The target is a tetratricopeptide repeat protein from Proteus mirabilis, or possibly one domain of it. The site is a helical surface running from Leu61 to Ala88, with a loop that includes Lys74, Gln75 and Asp76.

Target sequence: VKQDYHNAFLWSQKAAEQGEALAQLRLGNLYYDGQGVKQDYHNAFLWTQKAAEQGEALAQLRLGNLYYDGQGVKQDYHNAFLWFQKAAE

The binder is an antibody Fv, starting from: VH: QVQLQQSGAELVKPGASVKLSCTPSGFTIIFFVIQWVKQRPEQGLEWIGRIILLSLSTKYDPKFQGKATITADTSSNTAYLQLSSLTSEDTAVYYCASRWLDPETDGIYEYWGQGTTVTVSS VL: DIEMTQSPSSLGVSVGEKVTMSCKSSQNLFSSSYNKNLLAWYQQKPGQSPKLLIYWASTRYSGVPDRFTGTGSGTDFTLTISSVKAEDLAVYYCQQYYDVILTFGAGTKLELK

Computed backbone of the complex, before any changes:
């Protein structure tokens, strides 16, 4: 089970580094939850941002949450609501 | 025009649970964060927590961890506050409120429900 | 949690008087992201829900009369009513929304003499 999470992290990392938006979101989620990798909100923010900038709606929603709560990024309601709006289009 | 409609008054026994509802009208999900606020008789306002309706993400004041559970049904745009293991300390009016920040103007839009009275009687 | 301290707890006033009330926070509420102080003022009349009066410390909410003025920055904030009307009798609360856990002050009750 723990080895399965670490393998999932490694595969997600490979795909995310190649620019795959869903893999970037998945990598962001693994960092956020600390699954297969030590929990790290800063890296969760960075990888989620990459996916959101590629238009991935779920990543835009999560990026909004990260800004709203200041997780891995300075808290910012302005950016939070901007990304929530983008996610809902 | 945005309105927040809250469920009706509750008279409940100690040890029970209650689930209160808050339903926005004229509201799109993108624009609302629903907050819950407690006010005991002749007392001040206590922030309980909030839910982001679009994402269902929640945050609570630590004082309400284990007491309050905030949920939502995105299909009906209804937020809920569940209070568990009720005691006389839970007798209060419970308000929901919504807030939206316009990202272009930084203007805030905020609306409050009418409040729901919960009375815990022995 | 950020503690919010309001003073005085109550004020007796006559219609037409200028009144001020204080709100102090345990932490600086200024956000460089917004270039604003994340402080709000609320009015609650007997039997009614709270109503937002001021946000960003000094911006009046839509429909709020210009006799209500918010000032201050950092940790010290003031709400001023330039000429009190009978309809202004209420409890006034400050609230910080700088932190993810929001907190209210204990309130200042405005009463007729």
């Amino acid at each position: 089970v723990k080895q399965d999470y670490h393998n999932a992290f490694l595969w997600s990392q490979k795909a995310a580094e190649q620019g795959e938006a869903l893999a970037q979101l998945r990598l962001g989620n693994l960092y956020y939850d600390g699954q297969g990798v030590k929990q790290d909100y800063h890296n969760a923010f960075l990888w989620t941002q990459k996916a959101a900038e590629q238009g991935e709606a779920l990543a835009q929603l999560r990026l909004g949450n990260l800004y709203y709560d200041g997780q891995g990024v300075k808290q910012d309601y302005h950016n939070a609501f901007l990304w929530f709006q983008k996610a809902a289009e | 025009q945005v309105q927040l409609q809250q469920s009706g008054a509750e008279l409940v026994k100690p040890g029970a649970s209650v689930k209160l509802s808050c339903t926005p009208s004229g509201f799109t999900i993108i624009f609302f964060v629903i907050q819950w606020v407690k006010q005991r008789p002749e007392q001040g306002l206590e922030w309980i927590g909030r839910i982001i309706l679009l994402s269902l993400s929640t945050k609570y004041d630590p004082k309400f961890q284990g007491k309050a559970t905030i949920t939502a049904d995105t299909s009906s745009n209804t937020a809920y506050l569940q209070l568990s293991s009720l005691t006389s300390e839970d007798t209060a009016v419970y308000y929901c409120a919504s807030r939206w920040l316009d990202p272009e103007t930084d203007g805030i839009y905020e609306y409050w429900g009418q409040g729901t009275t919960v009375t815990v009687s022995s | 949690d950020i503690e919010m301290t309001q003073s005085p707890s109550s004020l007796g006033v006559s219609v037409g008087e200028k009144v001020t009330m204080s709100c102090k926070s345990s932490q600086n509420l200024f956000s460089s992201s917004y270039n604003k102080n994340l402080l709000a003022w609320y009015q609650q009349k007997p039997g009614q829900s709270p109503k937002l009066l001021i946000y960003w410390a000094s911006t009046r909410y839509s429909g709020v009369p210009d006799r209500f003025t918010g000032t201050g920055s950092g940790t010290d904030f003031t709400l001023t009513i330039s000429s009190v009307k009978a309809e202004d009798l209420a409890v006034y609360y400050c609230q910080q929304y700088y932190d993810v856990i929001l907190t209210f002050g204990a309130g200042t009750k405005l009463e007729l003499k």

Numbering is sequential along each chain. Binder residues are labelled heavy or light; all others belong to the target. Structures and outcomes here are model predictions, and experiments might disagree. Each step is compared with the parent sequence, the best design so far.

## Step 1: Heavy 54, 55 and 103

What do heavy Leu54→Asn, Ser55→Gly and Pro103→Ile do?

Result: They are predicted to diminish binding, and no reliable pose emerges. In the parent, heavy Leu54 packs against Leu61 and Phe84, heavy Ser55 hydrogen-bonds to Asn65, and heavy Pro103 rests on Phe81 and Leu82. Losing nonpolar contact, a hydroxyl or proline's rigidity could each matter.

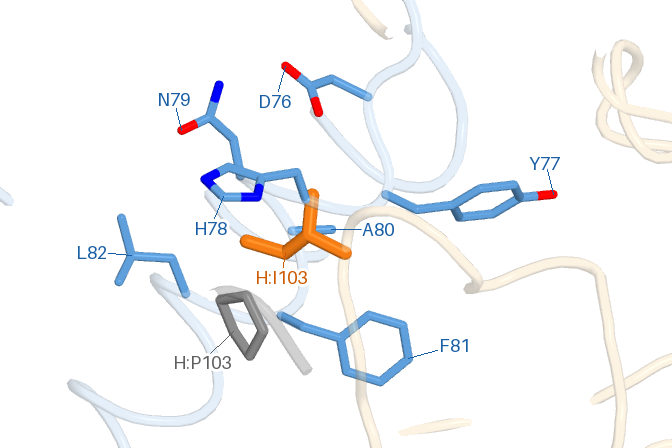
Heavy Pro103→Ile is overlaid on the parent pose near His78, Phe81 and Leu82, with the old side chain gray, the new orange and target residues blue. Only one of the repeated predictions is pictured each time, with dashes for its possible hydrogen bonds; the discussion ignores those that don't recur across predictions.

## Step 2: Heavy 52, 54 and 99

How do heavy Ile52→Phe, Leu54→Ala and Arg99→Phe fare?

Result: The variant scores below the parent, with its placement uncertain. Heavy Ile52 originally lies against Tyr68 and Phe84, while heavy Arg99 only grazes Phe81. A ring at heavy 52 may crowd that patch, and alanine may leave Leu61 uncovered.

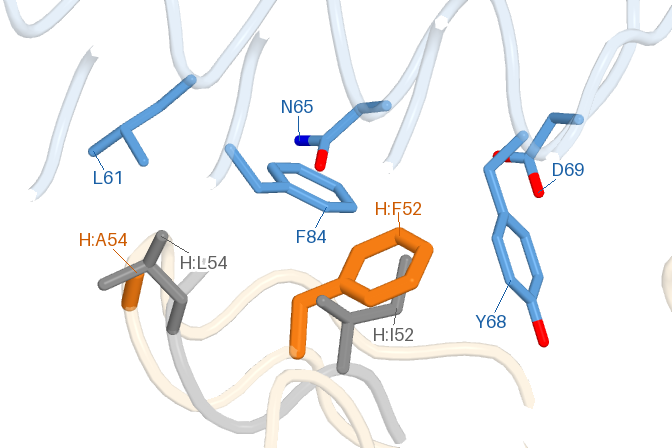
Heavy Ile52→Phe and Leu54→Ala appear with Leu61, Tyr68 and Phe84.

## Step 3: Three polar residues

What follows from heavy Ser55→Leu, heavy Asp106→Glu and light Ser32→Asp?

Result: Predicted affinity falls, and the pose is unresolved. The original residues hydrogen-bond to Asn65, His78 and Lys74, respectively. Leucine's side chain cannot form such a bond, and the other substitutions alter reach or charge.

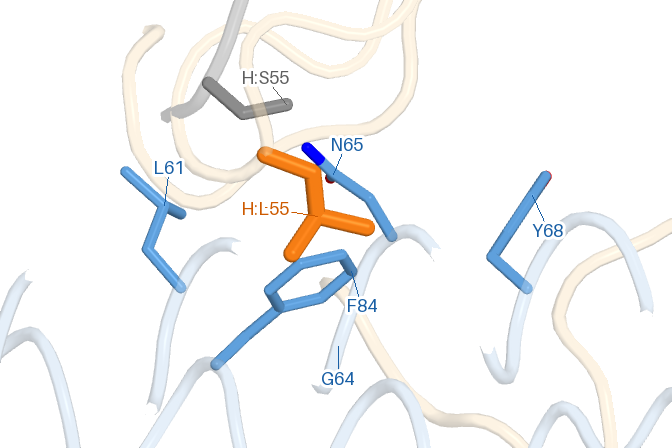
Heavy Ser55→Leu is overlaid on the parent pose beside Leu61 and Asn65.

## Step 4: Light 32, 34 and 97

What happens with light Ser32→Trp, Tyr34→Phe and Tyr97→Glu?

Result: The modelled interface deteriorates, leaving no dependable pose. In the parent, light Tyr34 hydrogen-bonds to the backbone of Tyr77 and His78, and phenylalanine lacks its hydroxyl. Added bulk beside Lys74 or charge beside Tyr77 may also contribute.

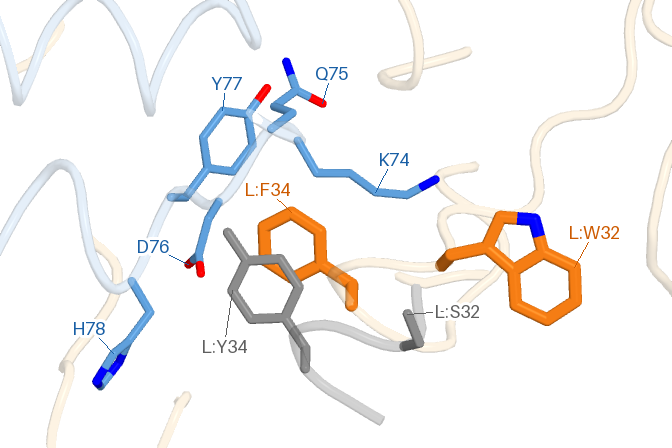
Light Tyr34→Phe and Ser32→Trp are shown with the target stretch from Lys74 to His78.

## Step 5: Light CDR3

How do light Tyr98→Trp and Val100→Glu affect the design?

Result: It scores below the parent and cannot be placed confidently. Light Tyr98 only brushes Gln75, but light Val100 sits against Asp69, so repulsion between two acids is a plausible cause.

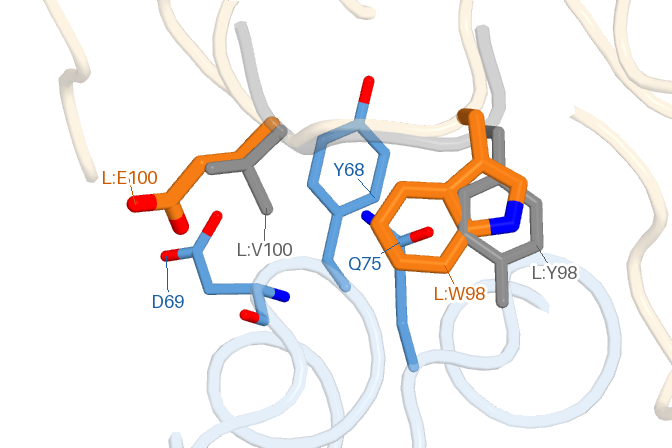
Light Val100→Glu and Tyr98→Trp appear with Tyr68, Asp69 and Gln75.

## Step 6: Three loops

What comes of heavy Ile52→Tyr, heavy Pro103→Gln and light Tyr34→Asn?

Result: Predicted affinity falls, again without a trustworthy pose. A ring at heavy 52 and the loss of heavy Pro103 have each now appeared in two setbacks, though neither is tested alone.

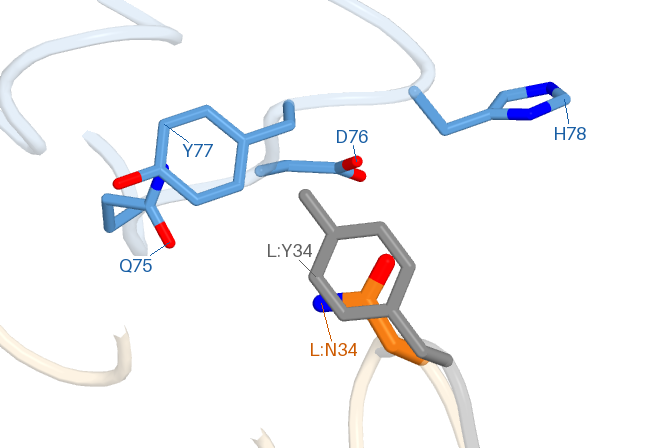
Light Tyr34→Asn is overlaid on the parent pose near Gln75, Asp76, Tyr77 and His78.

## Step 7: Heavy 57 and light 33

What do heavy Ser57→Phe and light Ser33→Thr change?

Result: Predicted binding stays about level. Both serines make only glancing contact. The phenylalanine packs against Asn65, and the threonine meets Asp76 and hydrogen-bonds to the Gln75 backbone. Heavy Leu101 loses His78, perhaps offsetting these additions. The parent is kept.

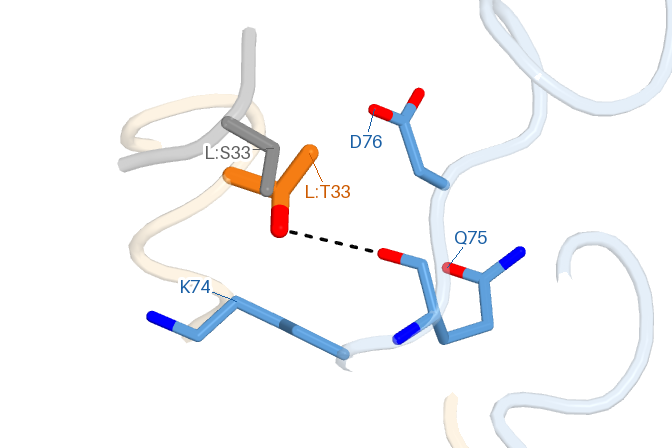
Light Ser33→Thr is drawn with Lys74, Gln75 and Asp76.

## Step 8: Both CDR3 loops

How do heavy Arg99→Ile, heavy Leu101→Tyr and light Asp99→Ser perform?

Result: They score about the same as the parent, which stays. Heavy Tyr101 keeps leucine's packing on His78 and Phe81 and hydrogen-bonds to His78. However, both it and light Tyr97 lose Tyr77, suggesting an even trade. The two residues numbered 99 go from faint contact to nothing steady.

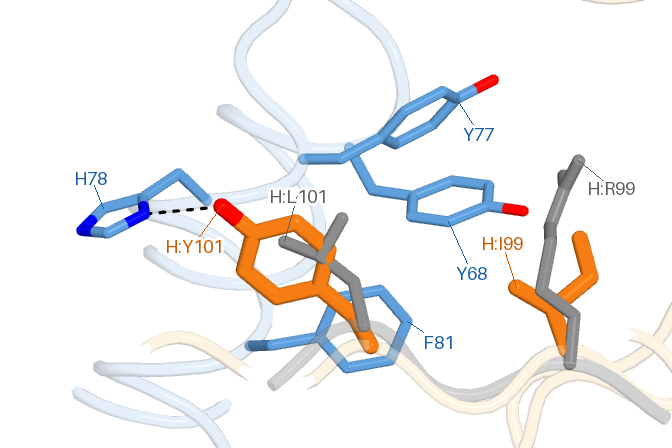
Heavy Leu101→Tyr and Arg99→Ile appear with Tyr68, Tyr77, His78 and Phe81.

## Step 9: Heavy CDR1

What is the effect of heavy Ile30→His and Phe31→Gln?

Result: The modelled interface is comparable, and the parent remains. Heavy Ile30's contact with Ala88 disappears, as does heavy Phe31's faint contact with Phe81 and Gln85. This edge seems to contribute little here.

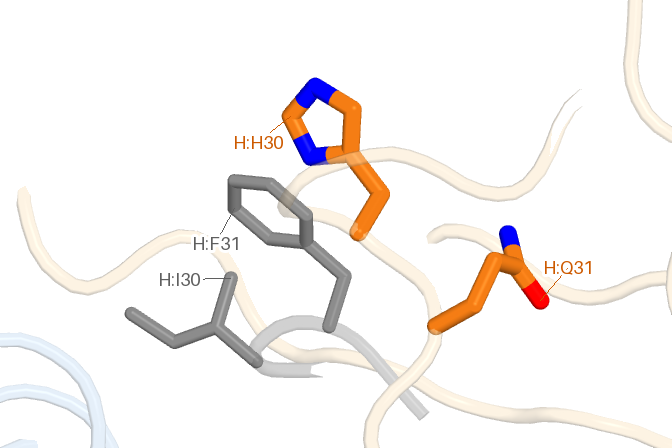
Heavy Ile30→His and Phe31→Gln are shown with the old binder overlaid on the new pose and no target residue close enough to draw.

## Step 10: Heavy 57, heavy 101 and light 34

What happens with heavy Ser57→Asn, heavy Leu101→Phe and light Tyr34→Asn?

Result: The modelled interface improves greatly, and this becomes the parent sequence. Heavy Asn57 packs against Asn65, while heavy Phe101 meets the rings of Tyr77 and Phe81. Light Asn34 gives up tyrosine's packing but hydrogen-bonds to Gln75 and the Tyr77 backbone. Heavy Phe31 also gains Phe84 and Ala88.

The combination plausibly matches a ring to aromatic surface and an amide to the polar loop. Light Asn34 also featured in step 6, so its companions evidently matter.

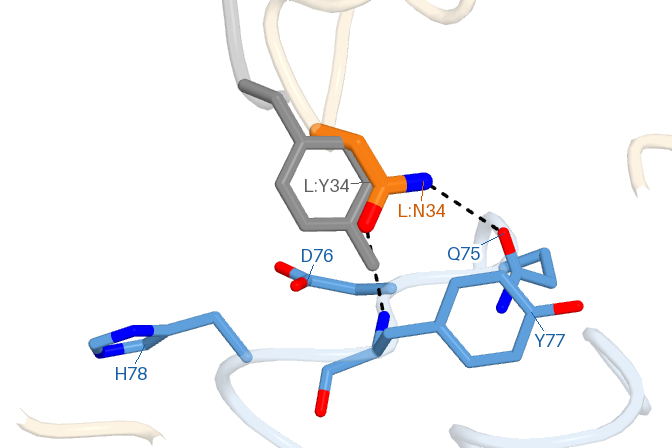
Light Tyr34→Asn is shown with Gln75, Asp76, Tyr77 and His78.

## Step 11: Heavy 59 and light 34

How do heavy Lys59→Val and light Asn34→Met fare?

Result: They are predicted to diminish binding. Valine scarcely reaches Asp69, where lysine offered contact and opposite charge. Methionine packs along Asp76, Tyr77 and His78 but loses both of asparagine's hydrogen bonds. Nonpolar packing seems a poor replacement at one or both positions.

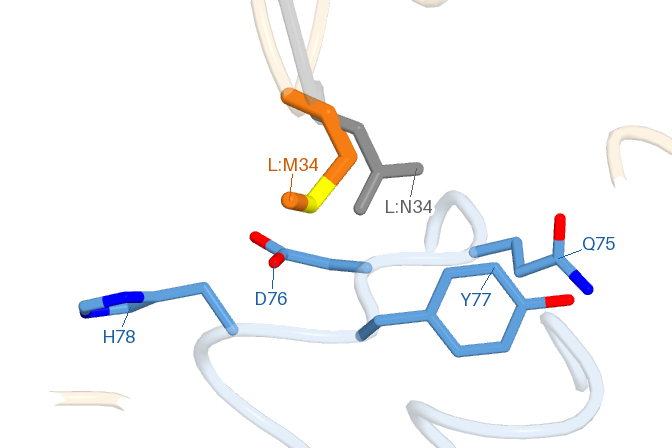
Light Asn34→Met appears beside Gln75, Asp76, Tyr77 and His78.

## Step 12: Heavy CDR2 and light 32

What do heavy Ile52→Met, heavy Asn57→His and light Ser32→Glu do?

Result: Predicted affinity is roughly unchanged, so the parent stands. Methionine preserves the packing on Tyr68 and Phe84, suggesting that a flexible nonpolar chain fits there. Histidine loosens the contact with Asn65, and glutamate, like the serine in this parent, only skims Lys74.

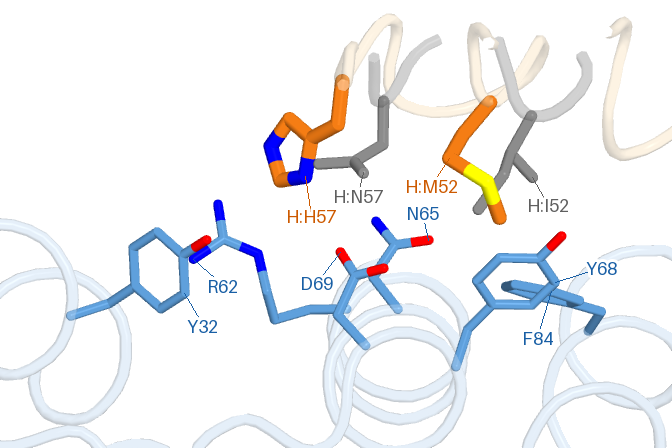
Heavy Ile52→Met and Asn57→His are drawn with Asn65, Tyr68 and Phe84.

## Step 13: Heavy 50 and 57

What follows from heavy Arg50→Ile and Asn57→Ser?

Result: Predicted affinity falls sharply, and no convincing pose remains. Heavy Arg50 packs against Tyr68 and forms a salt bridge with Asp69, a bond isoleucine cannot make. Since the starting design docks with heavy Ser57, losing arginine is the likelier cause.

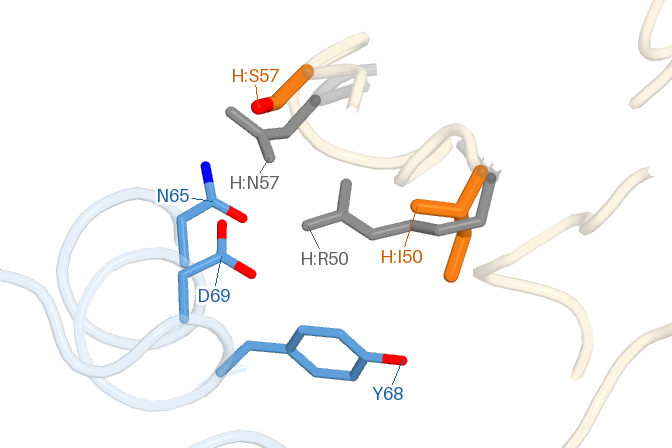
Heavy Arg50→Ile and Asn57→Ser are overlaid on the parent pose near Asn65, Tyr68 and Asp69.

## Step 14: Heavy 33 and 101

How do heavy Val33→Ile and Phe101→Ser compare with the parent?

Result: They score far below it. Isoleucine keeps Tyr68 and adds Phe81, while serine retains Phe81 but loses Tyr77. Removing the ring probably leaves the aromatic patch poorly covered, though crowding by isoleucine is also possible.

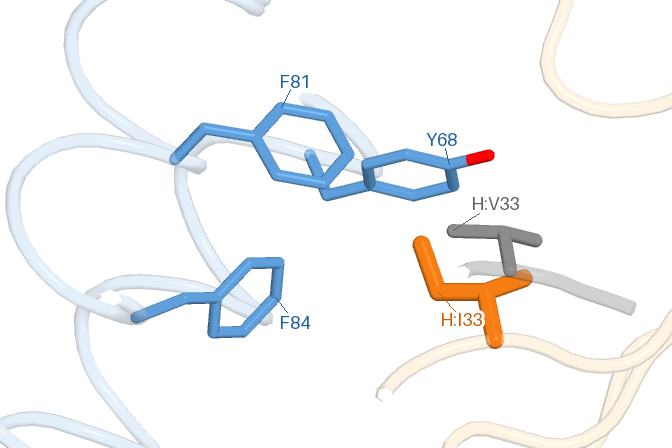
Heavy Val33→Ile appears with Tyr68, Phe81 and Phe84.

## Step 15: Heavy 31 and 99

What comes of heavy Phe31→Asp and Arg99→Phe?

Result: The pair is predicted to boost binding and is carried forward. Heavy Arg99 has no steady target contact, whereas phenylalanine reaches Tyr68, Tyr77 and Phe81. Heavy Asp31 trades Phe84, Gln85 and Ala88 for Phe81, and heavy Ile30 regains Ala88. Filling the aromatic cluster is the likely benefit, which suggests that the setback in step 2 comes from heavy 52 or 54.

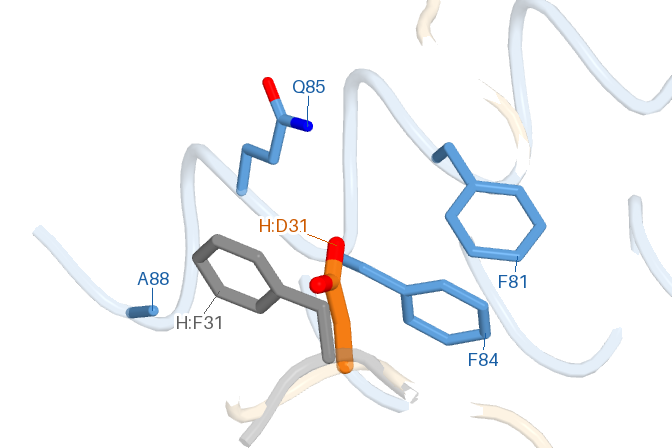
Heavy Phe31→Asp is shown with Phe81, Phe84, Gln85 and Ala88.

## Step 16: Heavy 54 and light CDR3

What happens with heavy Leu54→Val, light Tyr97→Leu and light Leu102→Lys?

Result: Predicted affinity rises, giving a new parent sequence. Valine keeps Leu61 and Phe84 but releases Ala88. Light Leu97 loses tyrosine's packing on Tyr77 while preserving the backbone hydrogen bond to it. Light Lys102 comes just within reach of Tyr68 and Tyr77. These contacts do not explain the gain.

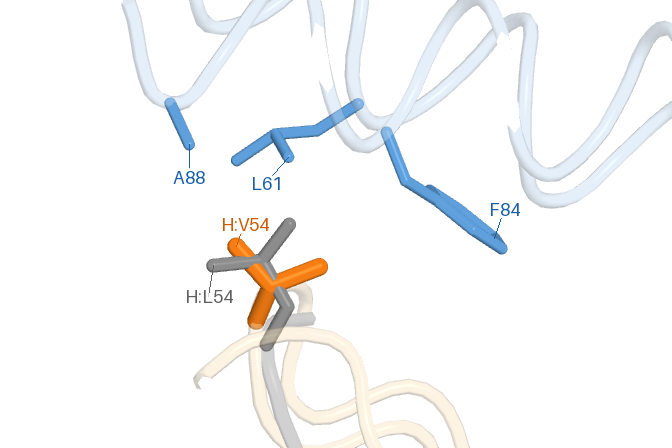
Heavy Leu54→Val appears with Leu61, Phe84 and Ala88.

## Step 17: Heavy 30, 55 and 101

How do heavy Ile30→Lys, Ser55→Glu and Phe101→Tyr fare?

Result: The modelled interface deteriorates badly, and the parent is retained. Lysine loses Ala88, while tyrosine keeps phenylalanine's contacts. Glutamate loses serine's packing on Leu61 and hydrogen bond to Asn65, and nearby heavy Arg50, Val54 and Lys59 each lose packing. Steps 8 and 9 tolerate changes at heavy 101 and 30, making glutamate the main suspect.

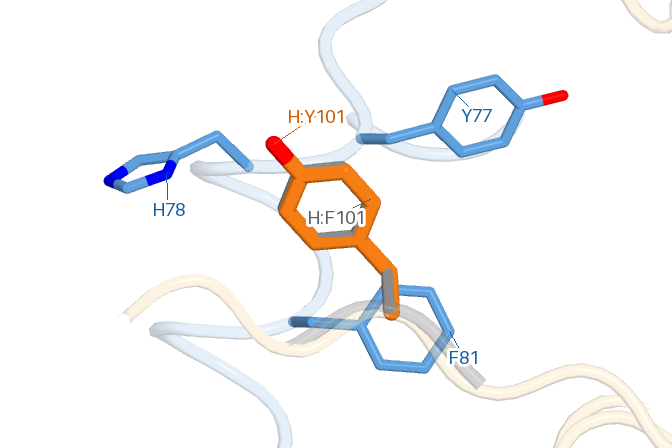
Heavy Phe101→Tyr is drawn with Tyr77, His78 and Phe81.

## What the target asks for

The best design comes from step 16 and combines the substitutions of steps 10, 15 and 16. It scores far above the start, with a confidently predicted interface.

Final sequence: VH: QVQLQQSGAELVKPGASVKLSCTPSGFTIIDFVIQWVKQRPEQGLEWIGRIILVSLNTKYDPKFQGKATITADTSSNTAYLQLSSLTSEDTAVYYCASFWFDPETDGIYEYWGQGTTVTVSS VL: DIEMTQSPSSLGVSVGEKVTMSCKSSQNLFSSSNNKNLLAWYQQKPGQSPKLLIYWASTRYSGVPDRFTGTGSGTDFTLTISSVKAEDLAVYYCQQLYDVIKTFGAGTKLELK

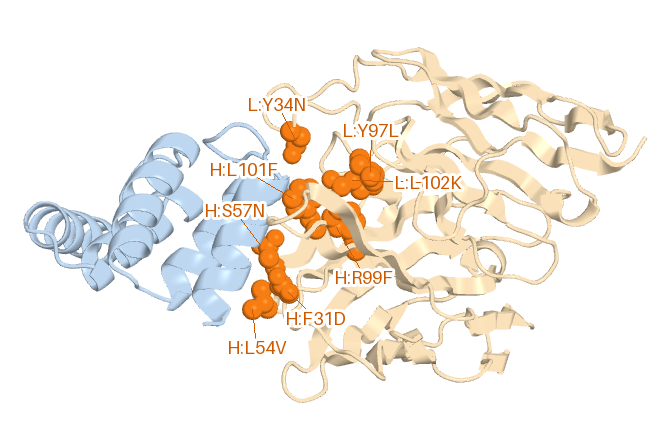
The final complex shows the target in pale blue, the binder in pale orange and side chains changed from the start as orange spheres.

The predictions favor covering the target's aromatic core of Tyr68, Tyr77 and Phe81 with phenylalanines at heavy 99 and 101, alongside heavy Trp100 and Pro103. The neighboring Leu61 and Phe84 patch suits medium-sized aliphatic side chains at heavy 52 and 54.

Around this core, they favor matched polar partners: heavy Arg50 and Lys59 at Asp69, a small heavy Ser55 at Asn65, heavy Asp106 at His78, and light Asn34 at Gln75 and the Tyr77 backbone. Heavy 30, 31 and 57 appear more forgiving.

They argue against rings at heavy 52, larger residues at heavy 55, a small polar residue at heavy 101, and acid or lost positive charge beside Asp69. Because every step combines substitutions, each of these preferences remains an inference.